Designing a nanobody against an actinomycete response regulator

The site on this target, a two-component system response regulator from Actinomycetes, posed a problem of mixed chemistry. Leucines and isoleucines lay among acidic residues and arginines, so a binder had to cover nonpolar surface while accommodating both kinds of charge.

Target sequence, possibly a single domain: MLSPAVATRLMGQVRAPAREELSQREIEVLTLVARGGTNEDAAAKLFISEATVKTHLLHAYAKRGVNDRAAAVALALRRGLIELD

Starting nanobody: EVQLVESGGGLVQPGGSLRLSCTASGMINGYKIMGWYRQAPGNQRELAATIKPLDRTTYADSVKGRFTISRDKNTVYLQMNSLKPEDTAVYYCHLQIKRFDEPKENYWGQGTQVTVSS

Every structure and outcome here was computed, with no affinity measurement behind it. Numbering runs sequentially along each chain, not by an antibody scheme. Each mutant was made from the incumbent, the best design so far, and compared with it. Substitutions always refer to the nanobody, whose binding loops are CDR1, CDR2 and CDR3.

1. G30->Y in CDR1 with D101->T in CDR3 scored below the starting design. G30 had made a backbone-to-backbone hydrogen bond with target L22, and D101 a salt bridge with target R79. The mutant could not be placed reliably, so crowding by tyrosine and loss of the charge were only possible explanations.

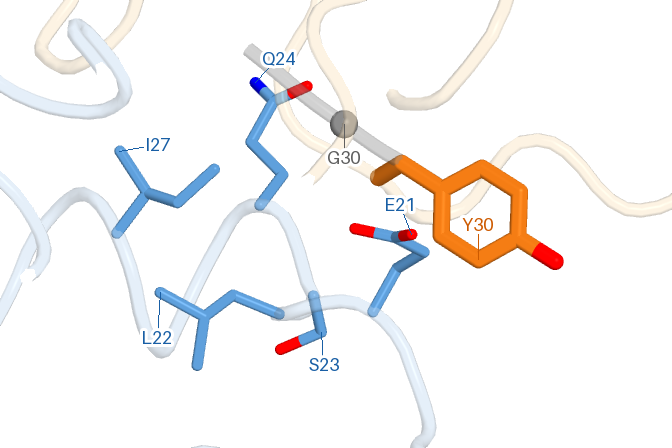
G30->Y, with the old residue in gray, the new in orange, and target E21, L22, S23, Q24 and I27 in blue. These views use one predicted model apiece and draw its polar contacts as dashes; the text counts only contacts that most of the models share.

2. Y31->L, L54->I and F100->Y, one in each loop, came out ahead in the prediction and were kept. L31 still lay against target I27, L81 and E83, though no longer I82, while I54 covered target E28, T31 and L32 as leucine had. Y100 retained the backbone hydrogen bond to target E21 and the packing against R64, R79 and L81, but lost L22 and L75. Binder K98 also lost its salt bridge to target E83, so the contacts did not explain the gain.

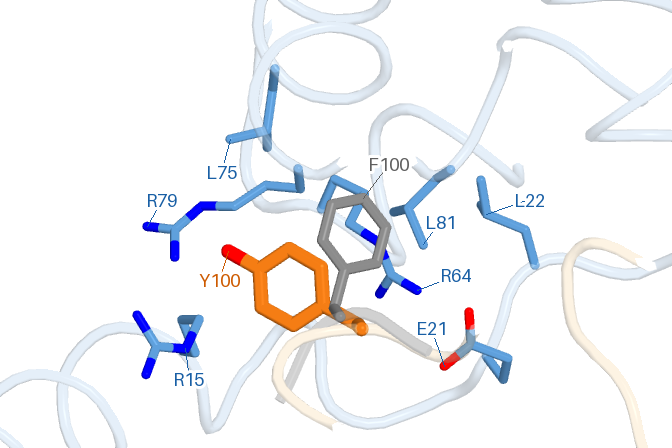
F100->Y among target E21, L22, R64, L75, R79 and L81.

3. L31->I, R99->Y and Y100->F fell far behind the incumbent. No dependable binding geometry emerged. Phenylalanine had served in the starting design, which cast more suspicion on the altered branching at 31, or on removing arginine from beside acidic target E21.

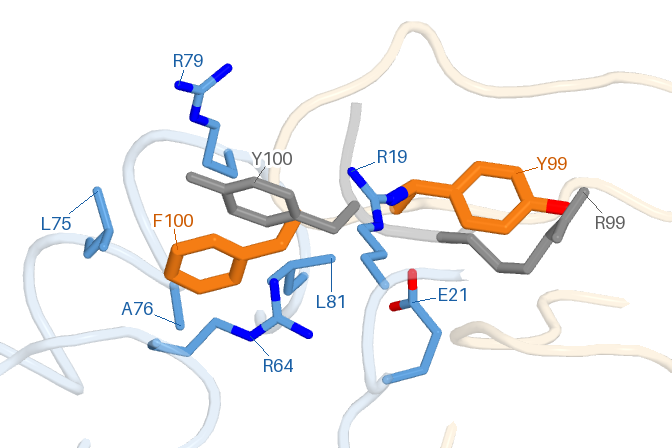
Y100->F and R99->Y near target E21, R64, R79 and L81.

4. L31->A with Y100->K scored far below the incumbent. Both original residues had touched target L81. Shortening one and replacing the other with a cation beside target R64 and R79 plausibly explained the lack of a well-defined complex.

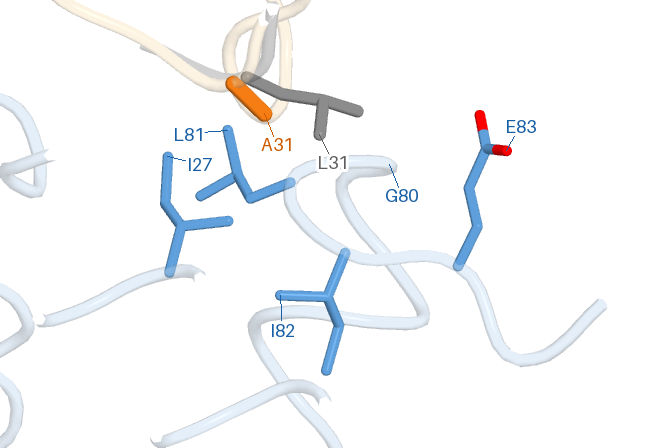
L31->A, overlaid on the incumbent's pose, near target I27, L81 and E83.

5. N29->T in CDR1 and R56->S in CDR2 came out far behind, with an uncertain placement. N29 had rested against target E21, L22 and S23. R56, despite the like charge of target R35 nearby, had hydrogen-bonded to the backbone of target E83, which serine may have been too short to reach.

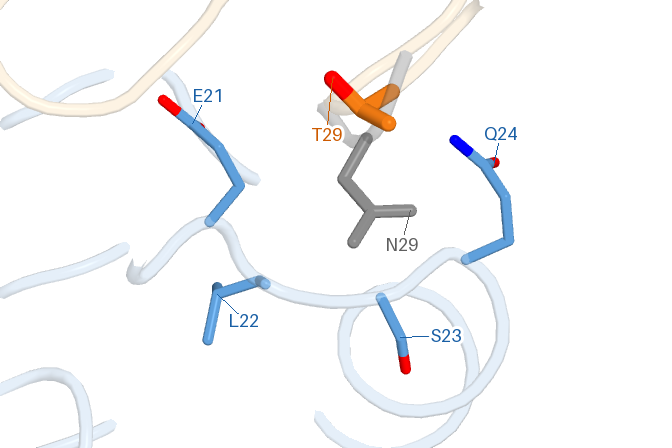
N29->T beside target E21, L22, S23 and Q24.

6. R56->D with R99->K scored below the incumbent. Aspartate offered a charge complementary to target R35 but could not donate arginine's hydrogen bond to the target backbone. Lysine preserved the charge near target E21. Without a trustworthy model, neither could be singled out.

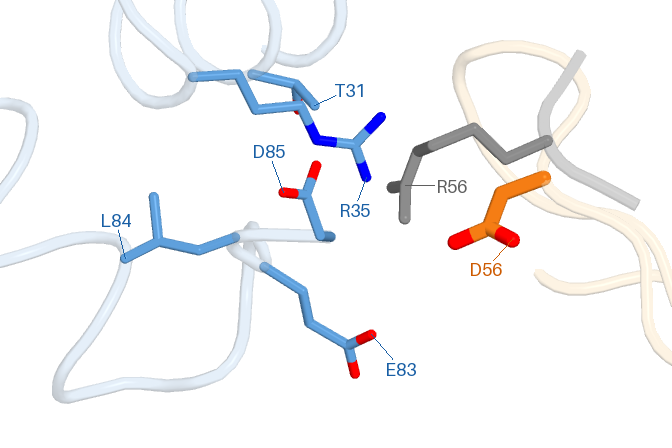
R56->D near target R35, E83, L84 and D85.

7. N29->L and I54->V came out behind in the prediction, and the complex was poorly defined. Leucine removed a polar amide beside the target's E21 to S23 loop. Valine, one carbon smaller than isoleucine, may have covered target E28, T31 and L32 less fully.

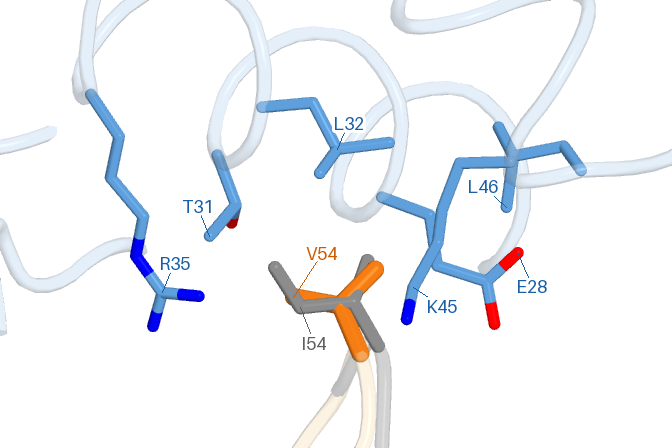
I54->V facing target E28, T31 and L32.

8. L31->Y with Y100->V scored far lower and gave no reliable pose. Tyrosine at 31 had been accommodated at the start, so the likelier cause was valine, which lacked a broad ring to lay against target R64, R79 and L81.

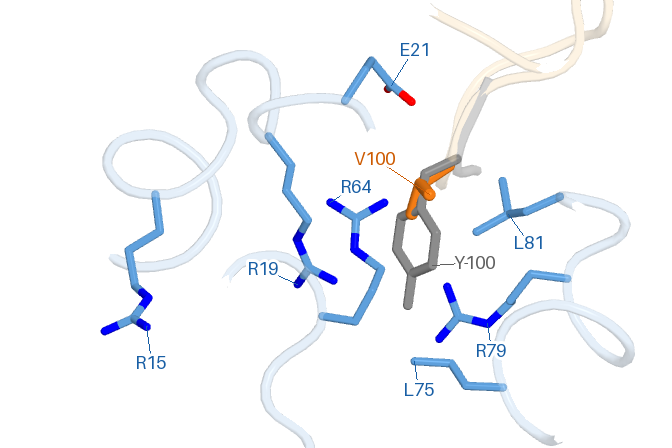
Y100->V among target E21, R64, R79 and L81.

9. G30->E, K32->I and I33->V, all in CDR1, left the mutant far behind. K32 and I33 had only grazed target Q24 and E83, respectively, whereas G30 had bonded to the target backbone at L22. Glutamate may have hindered that close approach or been repelled by target E21, but the model was too uncertain to tell.

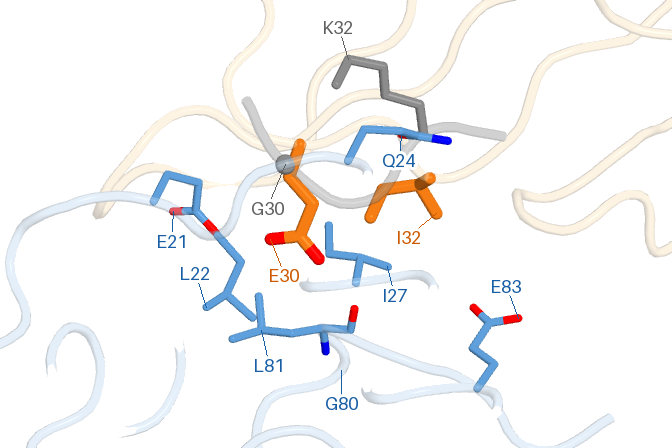
G30->E and K32->I, overlaid on the incumbent's pose, near target E21, L22 and Q24.

10. K32->Q in CDR1 and K104->P in CDR3 scored above the incumbent and were carried forward. Q32 settled against target Q24, amide beside amide. P104 made no lasting target contact, though proline may have stiffened its loop. Elsewhere in CDR3, Y100 gained contact with target L22, and D101 a salt bridge with target R64. Neither substitution was tested alone.

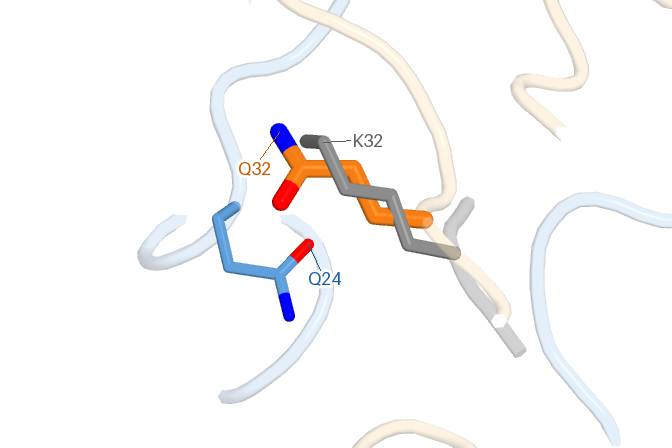
K32->Q beside target Q24.

11. L31->I with I54->N came out far behind, without a convincing pose. Asparagine put a polar group where isoleucine had covered target E28, T31 and L32, probably a poor exchange. However, isoleucine at 31 had also appeared in mutant 3 and may have fitted badly against target I27 and L81.

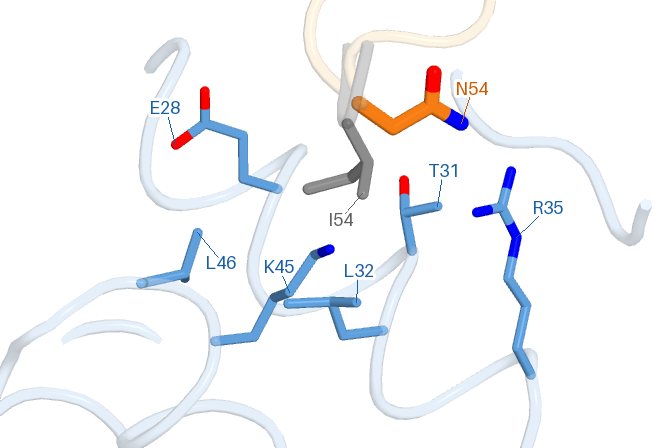
I54->N, overlaid on the incumbent's pose, near target E28, T31 and L32.

12. N29->Y and Q32->R scored about level with the incumbent and were not kept. R32 and the G30 backbone each gained a hydrogen bond to target Q24. Y29 gave up asparagine's bond to the target E21 backbone and its contact with L22, so gains and losses may have cancelled.

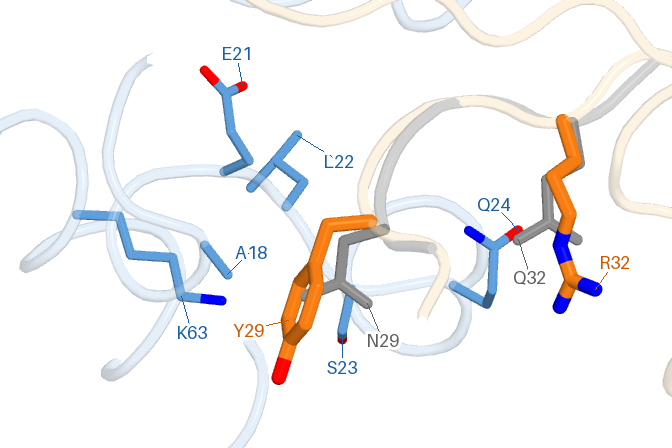
N29->Y and Q32->R near target E21, L22, S23 and Q24.

13. N29->G, I54->Y and Y100->L scored far below the incumbent. Together they removed a side chain bonded to target E21, added bulk against the target helix carrying T31, and took away the ring beside target R64 and R79. Any of these could have accounted for the unsettled pose.

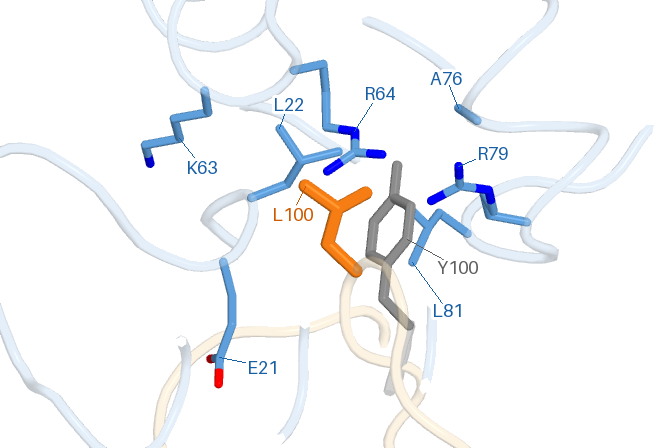
Y100->L among target E21, L22, R64, R79 and L81.

14. With Q32->N and Y100->W, the mutant came out behind. W100 kept tyrosine's contacts and added target A76, while N32 and two other binder residues formed hydrogen bonds to target Q24. However, N29 lost its bond to target E21, and D101 its salt bridge to target R64. The larger ring may have shifted the loops, though the contacts gave no clear cause.

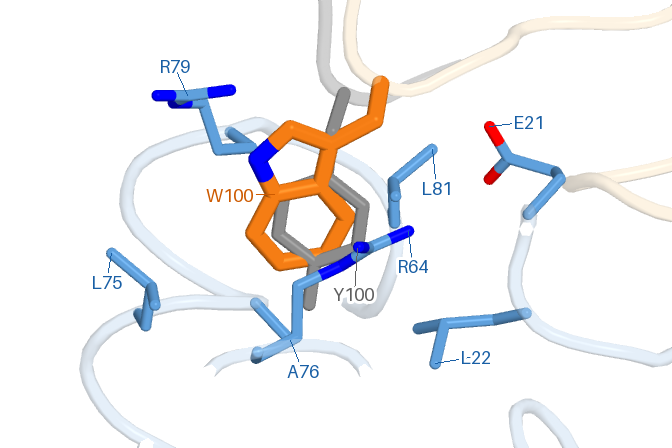
Y100->W among target R64, L75, A76, R79 and L81.

15. Q96->Y and D101->G, both in CDR3, came out far ahead in the prediction, giving a new incumbent. Neither new residue held a steady target contact. Glycine sacrificed salt bridges to target R64 and R79 but removed a negative charge near target E21. Binder G30 gained a hydrogen bond to target Q24, K52 gained one to the target D85 backbone, and L31 reached target I82, while N29 lost most of its contacts. Relieved repulsion or a reshaped CDR3 may have reseated the binder, with either substitution contributing.

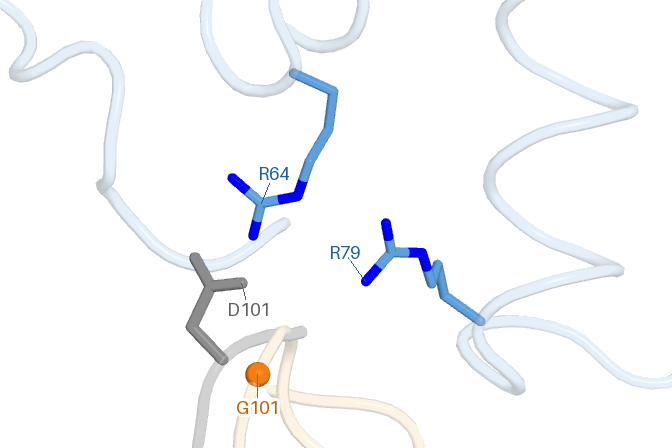
D101->G beside target R64 and R79.

16. I33->F with R56->N scored far below the incumbent. F33 packed against target E83, and N56 bonded to the target D85 backbone. Lost were arginine's contact with target R35 and its bonds to the E83 and L84 backbone, along with hydrogen bonds from binder Q32 and K52. These losses apparently outweighed any relief of charge repulsion.

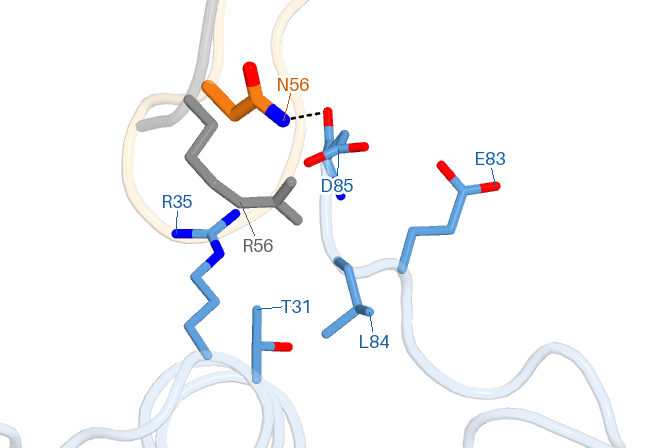
R56->N near target R35, E83, L84 and D85.

17. R56->K and K98->W also fell far behind, and no pose could be trusted. Lysine kept the charge at 56 but lacked arginine's forked group for bonding to target E83 and L84 together. Tryptophan may also have been too bulky where K98 had only brushed target E21, R79 and G80.

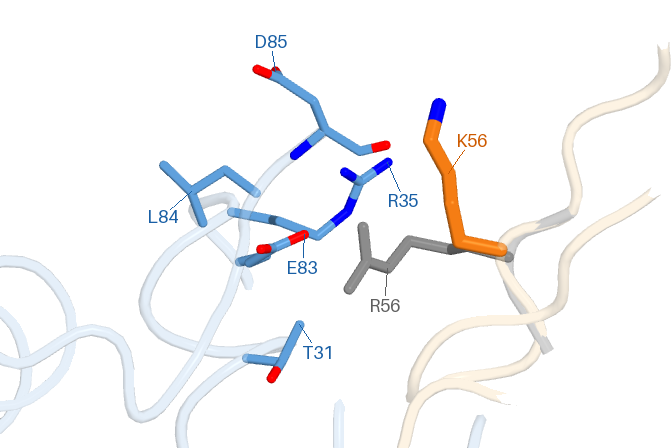
R56->K, overlaid on the incumbent's pose, near target R35, E83 and L84.

18. K98->F with R99->P scored far lower, leaving the placement in doubt. Two positive charges disappeared from near target E21, against which R99 had rested. Proline may also have distorted the backbone next to binder Y100.

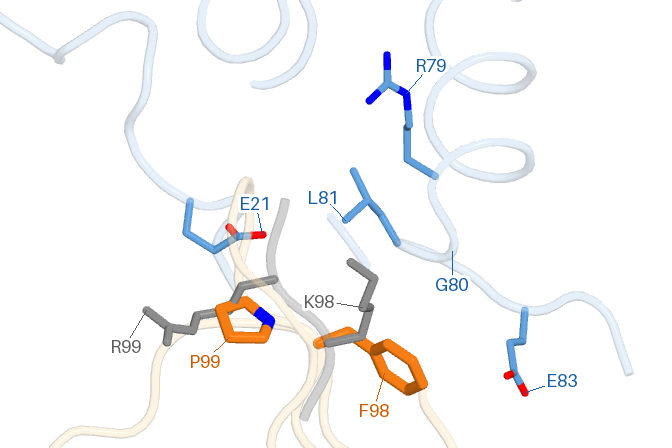
K98->F and R99->P, overlaid on the incumbent's pose, near target E21, R79 and G80.

The best design was mutant 15, which scored far above the start and had a confidently predicted interface. It carried Y31->L, K32->Q, L54->I, Q96->Y, F100->Y, D101->G and K104->P.

Final sequence: EVQLVESGGGLVQPGGSLRLSCTASGMINGLQIMGWYRQAPGNQRELAATIKPIDRTTYADSVKGRFTISRDKNTVYLQMNSLKPEDTAVYYCHLYIKRYGEPPENYWGQGTQVTVSS

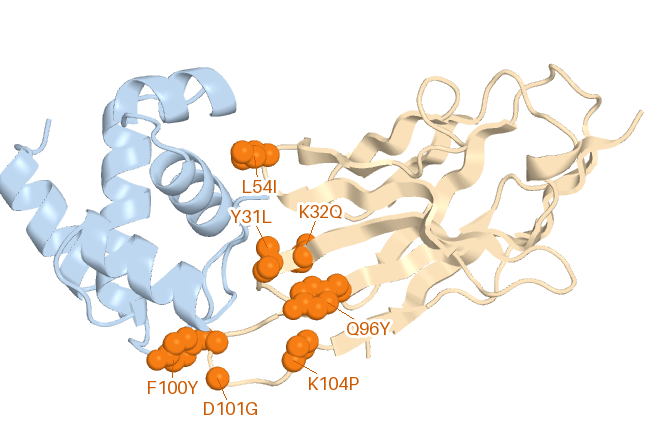
The final complex, with the target in pale blue, the binder in pale orange and side chains that differ from the start as orange spheres.

The predictions favored a binder with nonpolar contacts from all three loops: leucine at 31 against target L81 and I82, P53 and a medium-sized aliphatic residue at 54 against the target helix from I27 to L32, and an aromatic ring at 100, tyrosine in the best design, against target R64 and L81. Around these they favored hydrogen bonds from G30 and Q32 to target Q24, and long basic side chains, with K52 and R56 at the target's acidic tail and R99 beside target E21. Tyrosine at 96 and glycine at 101 were favored as a pair, despite making no steady contact.

The changes to avoid, all judged alongside other substitutions, were a large side chain at 30, alanine or isoleucine at 31, a polar or smaller residue at 54, replacement of R56 or R99, an aromatic at 98, and a nonaromatic residue at 100.